The surface this nanobody covers is mostly helical, with a short strand and a few loop residues alongside, and it mixes leucines, methionines and tyrosines with polar and charged side chains. It belongs to a DUF7793 domain-containing protein from a Flavobacteriales bacterium. Every structure and outcome described here is a computational prediction, judged at the interface rather than measured.

Target sequence: MDRSILTMAARMMLTDDGRIIEVRFHEGRDLDVPGLMEVQKRRGELTRARCGMLSIFPPGTLSELAVMDVDFFGETNANEQLIALAIVTADDLGEAMSSLYYGYHPQAFPTRIFRDGPEARGWLLEMIARDGV

Starting nanobody: QVKLEESGGGLVQAGRSLRLSCAASEHADSIEIEGWFRQAPGKERESVAVIFLTDGRTSYADSVKGRFTISRDNAKKTLYLQMNSLKPEDTAVYYCAAKERDRYNEISWGQGTQVTVSS

Modelled complex:
């Protein structure tokens, strides 16, 4: 019985035997601070285990500049939960915006941007395997 | 890594204008995003405006929309921030920032330039 959470910004679910939190952002919805903070705060409702996170953005995703001012991962203690973060972007703008954000808010866990979902998932599984005990 | 140098800050009365400049050297052709950030005393640094060099798109903080304009002279490798209708709450150190295409998860920063708006 898989669990999913529907938030303002995204649908969130556990995948890969509870090893990955998959976040699929909604099409046609601008990203804002409340929506992104909700996603991060509800991460712990899906699992308390250390895991990877896979964030998938549709084409044409826009965000308010105010998003840059918030370290959503730091404010939600993500360093204790997340082994790695993969971001899948569908266009040059999404890639550039993601690159700017993670350059401005560097995280202690590996973070990487992809254009291909299967490649991103493969990378996450590799990072999870390296984390071991 | 790109090198950034801000100029144009100073003391100005509320309601007046200033223009900030940020000259880029060393690896300036690799920049894909540039922006202005600011930090007021006792506050966290906040974003002001960004420009995406890939398509020229801009984005602004709500507090400055309609008053500030970001622009870039690509031939001079120089970023500008035109600040009109300045308010005392705009008082801060203003920083230029750049993200290079080939420098994963890194932001290059200028030294900052002080803008002080008196009432």
């Amino acid at each position: 019985m898989d669990r999913s959470i529907l938030t303002m910004a995204a649908r969130m679910m556990l995948t890969d035997d509870g090893r990955i939190i998959e976040v699929r952002f909604h099409e046609g919805r601008d990203l804002d601070v409340p929506g992104l903070m909700e996603v991060q705060k509800r991460r712990g409702e899906l699992t308390r285990a250390r895991c990877g996170m896979l964030s998938i953005f549709p084409p044409g995703t826009l965000s308010e500049l105010a998003v840059m001012d918030v370290d959503f991962f730091g404010e939600t203690n993500a360093n204790e939960q997340l082994i790695a973060l993969a971001i899948v972007t569908a266009d040059d703008l999404g890639e550039a915006m993601s690159s700017l954000y993670y350059g401005y808010h560097p995280q202690a866990f590996p973070t990487r941007i992809f254009r291909d979902g299967p490649e991103a998932r493969g990378w996450l599984l590799e990072m999870i395997a390296r984390d071991g005990v | 890594q790109v090198k950034l140098e801000e100029s144009g800050g100073g003391l100005v009365q509320a309601g007046r204008s200033l223009r900030l400049s940020c000259a880029a050297s060393e690896h300036a052709d690799s920049i894909e995003i540039e922006g202005w950030f600011r930090q007021a005393p006792g506050k966290e640094r906040e974003s002001v405006a960004v420009i995406f060099l890939t398509d020229g798109r801009t984005s602004y903080a709500d507090s400055v929309k309609g008053r500030f304009t970001i622009s870039r002279d690509n031939a001079k490798k120089t970023l500008y921030l035109q600040m009109n209708s300045l308010k005392p709450e705009d008082t801060a150190v203003y920083y230029c920032a750049a993200k290079e295409r080939d420098r994963y998860n890194e932001i290059s920063w200028g030294q900052g330039t002080q803008v002080t708006v008196s009432s």

Residues are numbered sequentially along each chain, without an antibody numbering scheme. Each design adds a mutation to the parent sequence, meaning the best nanobody so far, and is compared with it.

With T54S, in CDR2, predicted affinity increases. Neither the threonine nor the serine, which keeps the hydroxyl and drops a methyl group, stays in touch with the target, so the contacts do not explain the gain. T54S becomes part of the parent sequence.

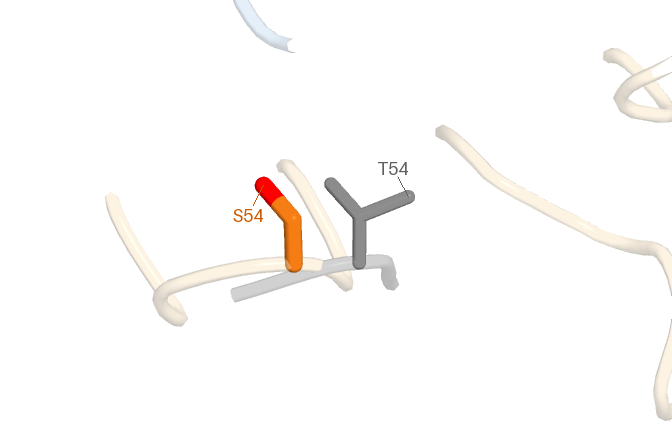
T54S has no target residue near enough to draw; in the close-ups, the old side chain is gray, the new one orange and target residues blue. Dashes in these pictures mark polar contacts in a single prediction; the text counts only contacts that most of the models share.

I107W, in CDR3, is predicted to bind far worse. The nanobody's Ile107 rests against Leu100, Gly103 and Tyr104 on a target helix, and with tryptophan in its place the complex cannot be modelled reliably. Glycine lets a neighbouring side chain come very close to a helix, and the resulting fit may leave no room for an indole ring.

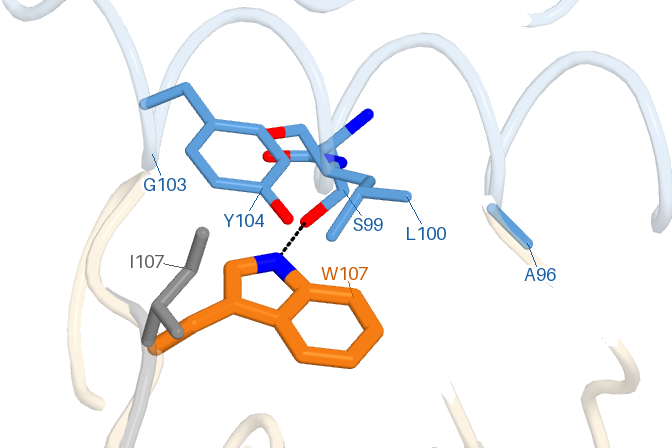
I107W with target residues Ser99, Leu100, Gly103 and Tyr104.

K99E, also in CDR3, underperforms in silico. The lysine lies against the target's Ser99. Glutamate keeps that contact, reaches target Leu100, and forms hydrogen bonds to Ser99 and the Leu100 backbone, while the nanobody's Tyr104 gains one to target Glu95. These additions do not account for the loss, though holding a carboxylate partly away from water may cost more than they repay.

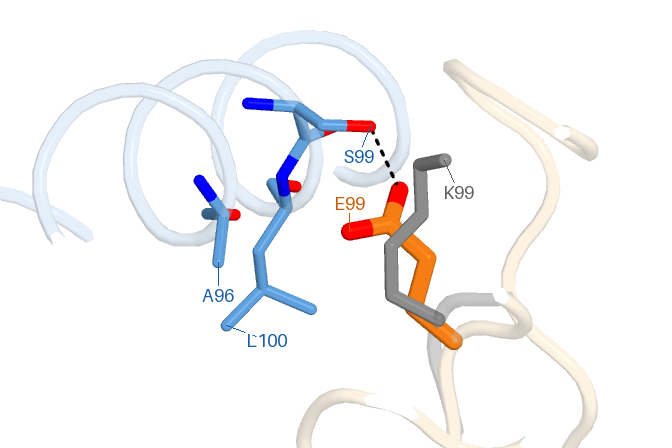
K99E with target residues Ala96, Ser99 and Leu100.

Predicted affinity decreases with I33N, in CDR1. Like the isoleucine, the asparagine touches target Leu100, and it adds a hydrogen bond to the backbone of target Ala96. Elsewhere, the nanobody's Glu32, Val50 and Tyr104 pick up contacts, but its Ile107 loses touch with Leu100. A polar amide is probably a poorer neighbour for leucine than a branched hydrocarbon is.

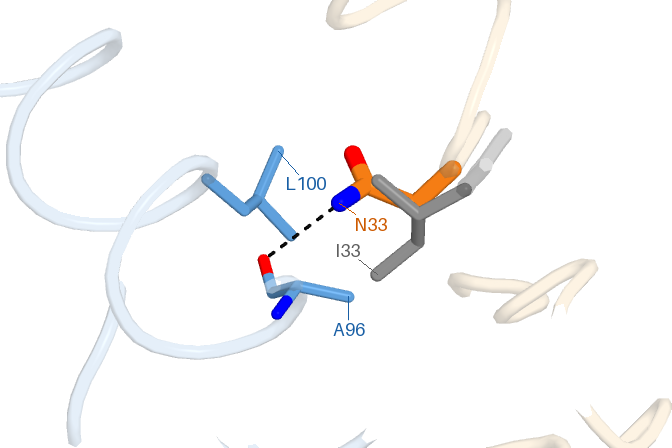
I33N with target residues Ala96 and Leu100.

K99R is predicted to be severely damaging. Arginine preserves the charge of the lysine beside target Ser99, yet no dependable binding arrangement emerges. Since glutamate also falls short, charge alone cannot be what this position needs, and lysine's slim, flexible chain may fit better than either forked end group.

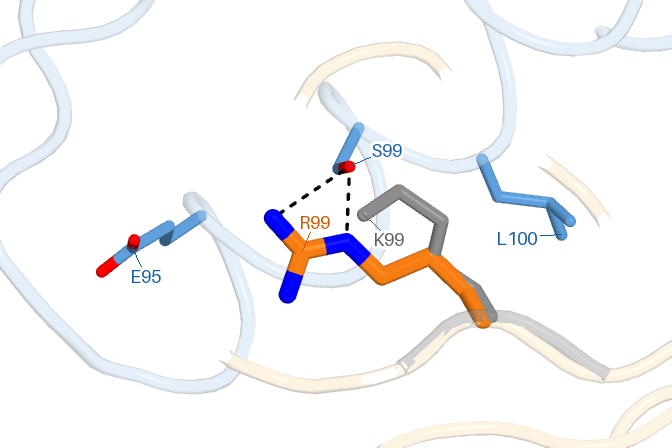
K99R with target residues Glu95, Ser99 and Leu100.

The CDR2 mutation F52R sharply lowers predicted affinity. In the parent sequence, Phe52 covers a nonpolar patch formed by the target's Leu93, Ala96 and Met97. With arginine, the nanobody's placement becomes uncertain, plausibly because that patch suits an aromatic ring and offers little compensation for burying a charge.

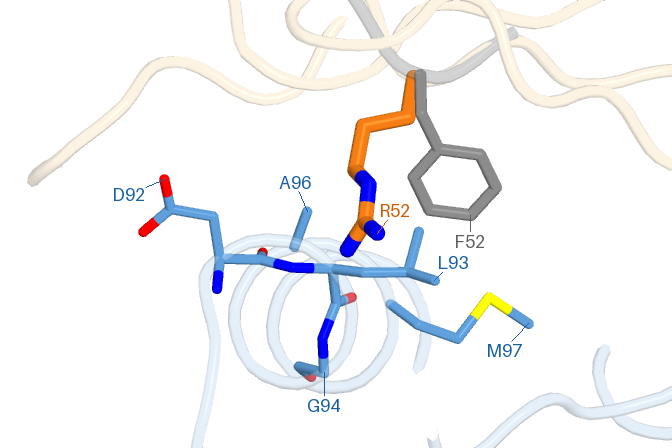
F52R, laid onto the earlier design's pose, with target residues Asp92, Leu93, Ala96 and Met97.

I107T underperforms by a wide margin in silico. Threonine is branched like isoleucine, but shorter and polar, and the contacts with target Leu100, Gly103 and Tyr104 give way to an unreliable model. Taken with tryptophan, this suggests that simply avoiding bulk is not enough, and that the site needs a closely matched nonpolar shape.

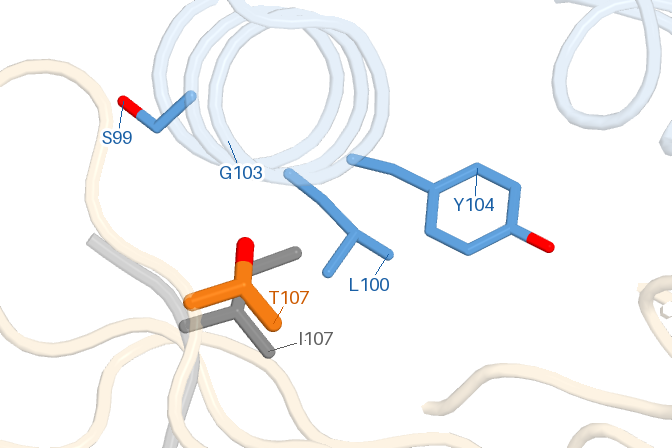
I107T with target residues Ser99, Leu100, Gly103 and Tyr104.

V50A, in CDR2, is predicted to bind much worse. The valine meets target Leu65, and trimming it to alanine leaves no convincing model of the complex. The missing methyl groups may open a gap against the leucine, or they may help to support the nanobody's own binding face.

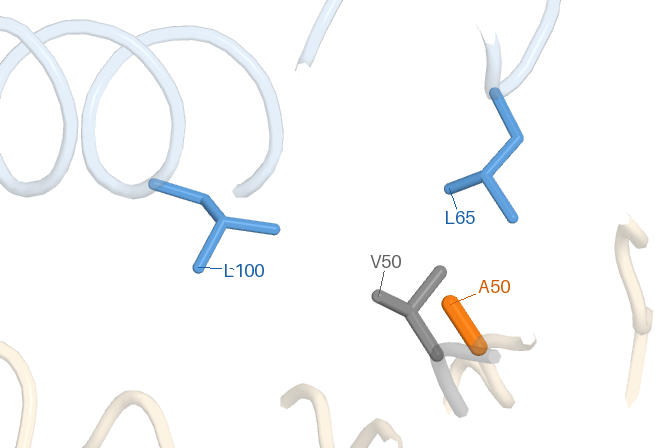
V50A with target residues Leu65 and Leu100.

For I33M, predicted affinity decreases steeply. Methionine is hydrophobic, like the isoleucine that contacts target Leu100, but the prediction no longer settles on a trustworthy complex. Hydrophobicity therefore seems insufficient here: a longer, unbranched chain may fail to reproduce the compact shape of isoleucine.

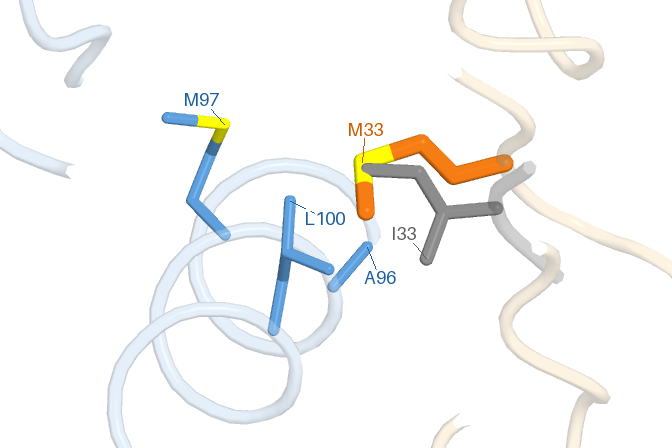
I33M with target residues Ala96, Met97 and Leu100.

R57E, in CDR2, is predicted to be very harmful. The parent's Arg57 lies along the target's Leu62 and Leu93, using its length as a packing surface without forming a salt bridge. The glutamate design cannot be positioned with any certainty. Its shorter side chain may miss the leucines, and the reversed charge could add to the penalty.

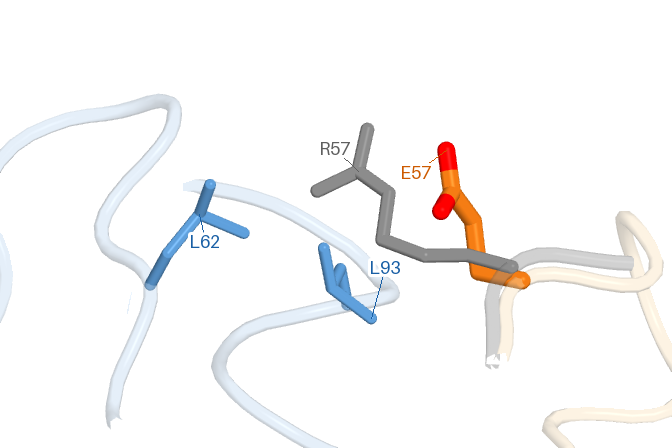
R57E with target residues Leu62 and Leu93.

I107P is likewise predicted to bind far worse, and its mode of binding is unresolved. Proline is unlikely to reach across target Leu100, Gly103 and Tyr104 as isoleucine does, and it also constrains the CDR3 backbone. Larger, more polar and cyclic replacements all lose heavily, which points to a demand for isoleucine's particular shape.

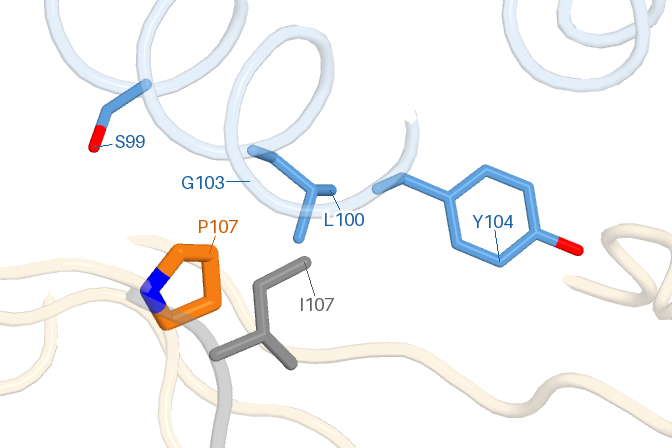
I107P with target residues Ser99, Leu100, Gly103 and Tyr104.

A large drop in predicted affinity follows I33R. A long, charged side chain replaces the isoleucine next to target Leu100, and no credible complex results. Along with asparagine and methionine, this suggests a site that prefers a side chain both compact and nonpolar.

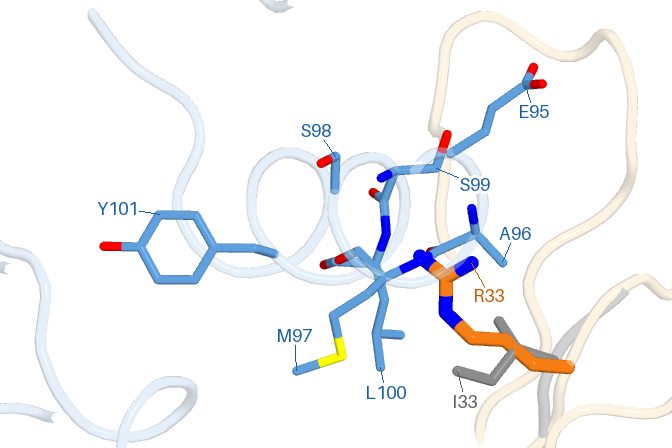
I33R, laid onto the earlier design's pose, with target residues including Ala96, Met97 and Leu100.

R57G underperforms badly in silico. Glycine removes the whole side chain that lies against target Leu62 and Leu93, and the model loses its certainty about where the nanobody sits. No negative charge is introduced this time, so lost packing is a plausible cause, perhaps together with a looser CDR2 backbone.

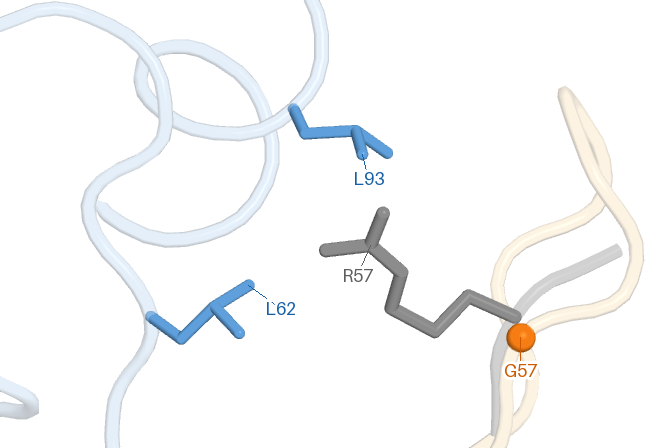
R57G with target residues Leu62 and Leu93.

R57K is predicted to bind worse. Lysine retains the positive charge, but it loses target Leu62 and only grazes Leu93. Its penalty is milder than those of glutamate and glycine, consistent with a position that benefits from reach and is best filled by arginine's longer chain and flat end group. The parent sequence still carries only T54S.

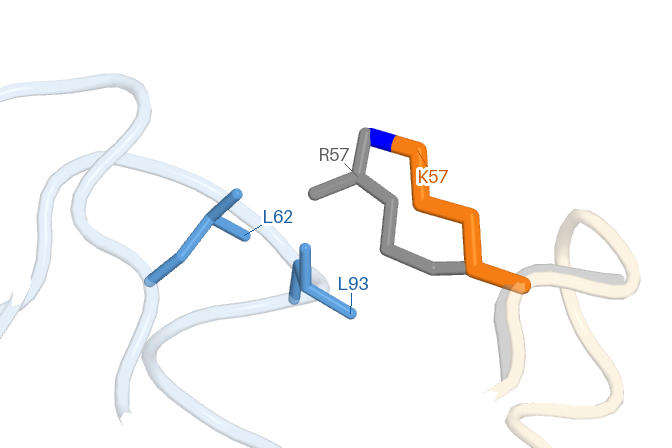
R57K with target residues Leu62 and Leu93.

N105F, in CDR3, is predicted to bind far better. The asparagine only brushes the target's Tyr102, Gly103 and Thr111. Phenylalanine settles against Ser99 and Tyr102 on the helix and Thr111, Arg112 and Ile113 on the strand, and its backbone forms a hydrogen bond to Ser99. The ring appears to fill an underused space between helix and strand.

The rest of the interface adjusts as well. The nanobody's Lys99 gains a hydrogen bond to target Ser99, and its Tyr104 now touches and hydrogen-bonds to target Glu95. Its Phe52 and Arg57 lose contact with target Ala96 and Leu93, respectively. N105F joins T54S in the parent sequence.

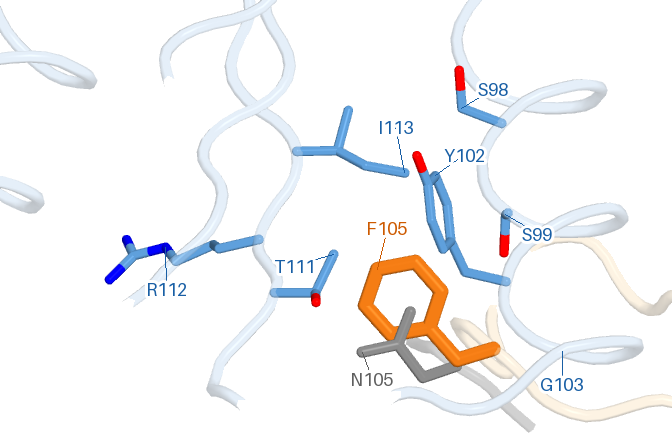
N105F with target residues Ser99, Tyr102, Thr111, Arg112 and Ile113.

A28S, in CDR1, is predicted to be harmless, with essentially no change in affinity. Neither alanine nor serine makes lasting contact with the target. The nanobody's Lys99 loses its hydrogen bond to target Ser99 and its Tyr104 parts from target Glu95, which suggests that those interactions contribute little. The mutation is not kept.

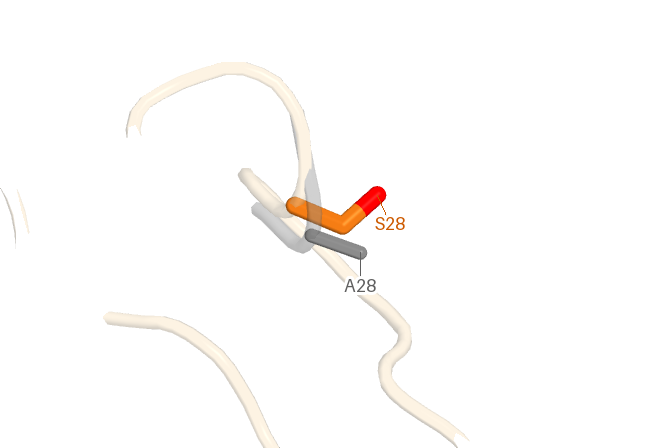
A28S, with no target residue close enough to be drawn.

Y104F, in CDR3, is predicted to be tolerated, performing about as well as the parent sequence. The nanobody's Tyr104 touches target Glu95 and Ile113 and hydrogen-bonds to Glu95, whereas phenylalanine keeps only the packing against Glu95. The hydroxyl seems dispensable, perhaps because water can satisfy the glutamate equally well. With nothing gained, the tyrosine stays.

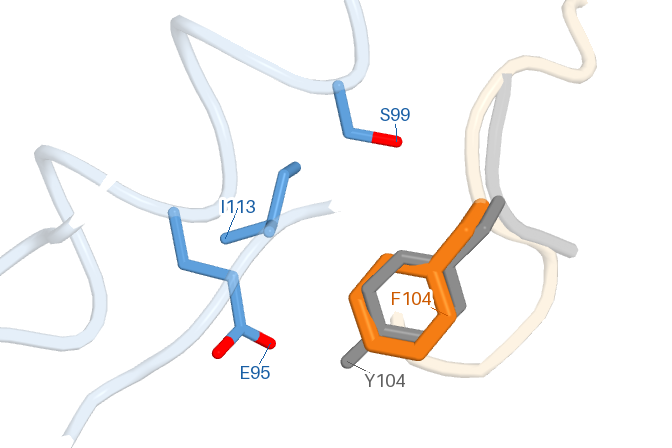
Y104F with target residues Glu95, Ser99 and Ile113.

E32L, in CDR1, outperforms the parent sequence in silico. The glutamate touches target Ala96, while leucine lies against both Ala96 and Glu95. The nanobody's Arg101 also gains a salt bridge to Glu95, its Phe52 returns to Ala96, and its Lys99 reaches target Leu100. The Lys99 hydrogen bond and the contacts between nanobody Tyr104 and Glu95 disappear. Removing a negative charge near an acidic target residue and adding nonpolar surface probably both help, although this design cannot separate the two effects. E32L is kept.

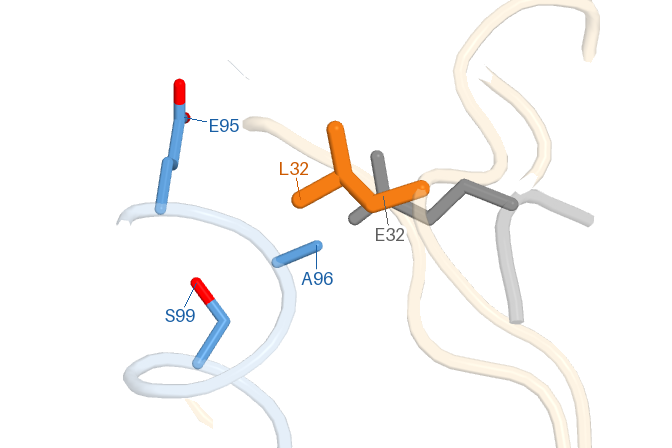
E32L with target residues Glu95, Ala96 and Ser99.

The best design overall is E32L+T54S+N105F. It is predicted to bind far better than the starting nanobody, and its interface is modelled with confidence.

Final nanobody: QVKLEESGGGLVQAGRSLRLSCAASEHADSILIEGWFRQAPGKERESVAVIFLSDGRTSYADSVKGRFTISRDNAKKTLYLQMNSLKPEDTAVYYCAAKERDRYFEISWGQGTQVTVSS

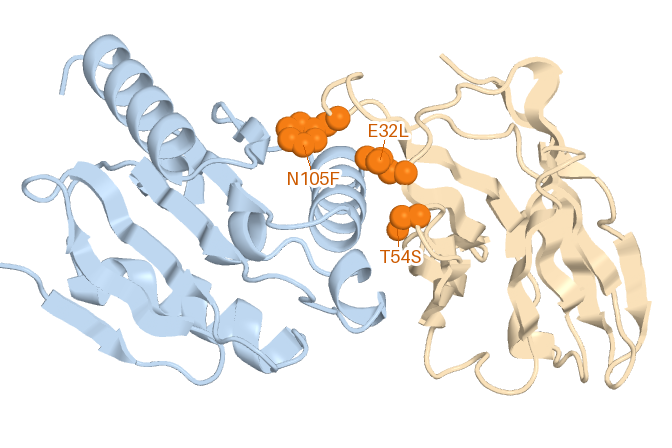
The final complex, with the target in pale blue, the nanobody in pale orange and the side chains changed by E32L+T54S+N105F as orange spheres.

Against this target, the predictions favor close nonpolar packing along the helix that runs through its Leu93, Ala96, Met97, Leu100, Gly103 and Tyr104. The nanobody supplies this with isoleucines at positions 33 and 107 and an aromatic ring at 52, while its Val50 covers target Leu65. The largest predicted gain comes from phenylalanine at 105, between that helix and the strand bearing target Thr111 and Ile113. Leucine is preferred to glutamate at 32, beside target Glu95 and Ala96. Among the residues tried, the long side chains of arginine at 57 and lysine at 99 do best, and serine at 54 helps for reasons the contacts leave open.

Other parts of the modelled interface are untested by mutation. The nanobody's Arg101 pairs with target Asp92 and Glu95, framework residues Phe37, Arg45 and Trp109 gather around target Tyr104, and framework Ser47 hydrogen-bonds to target Asp69 and the Leu65 backbone. Like charges remain close between nanobody Glu46 and target Asp69, and between nanobody Arg101 and target Arg115.

The predictions argue against resizing side chains that already fit, placing polar or charged groups on the nonpolar patches, and assuming that lysine and arginine are interchangeable. They give little reward for extra hydrogen bonds alone, and instead favor adding nonpolar surface where the existing contact is loose.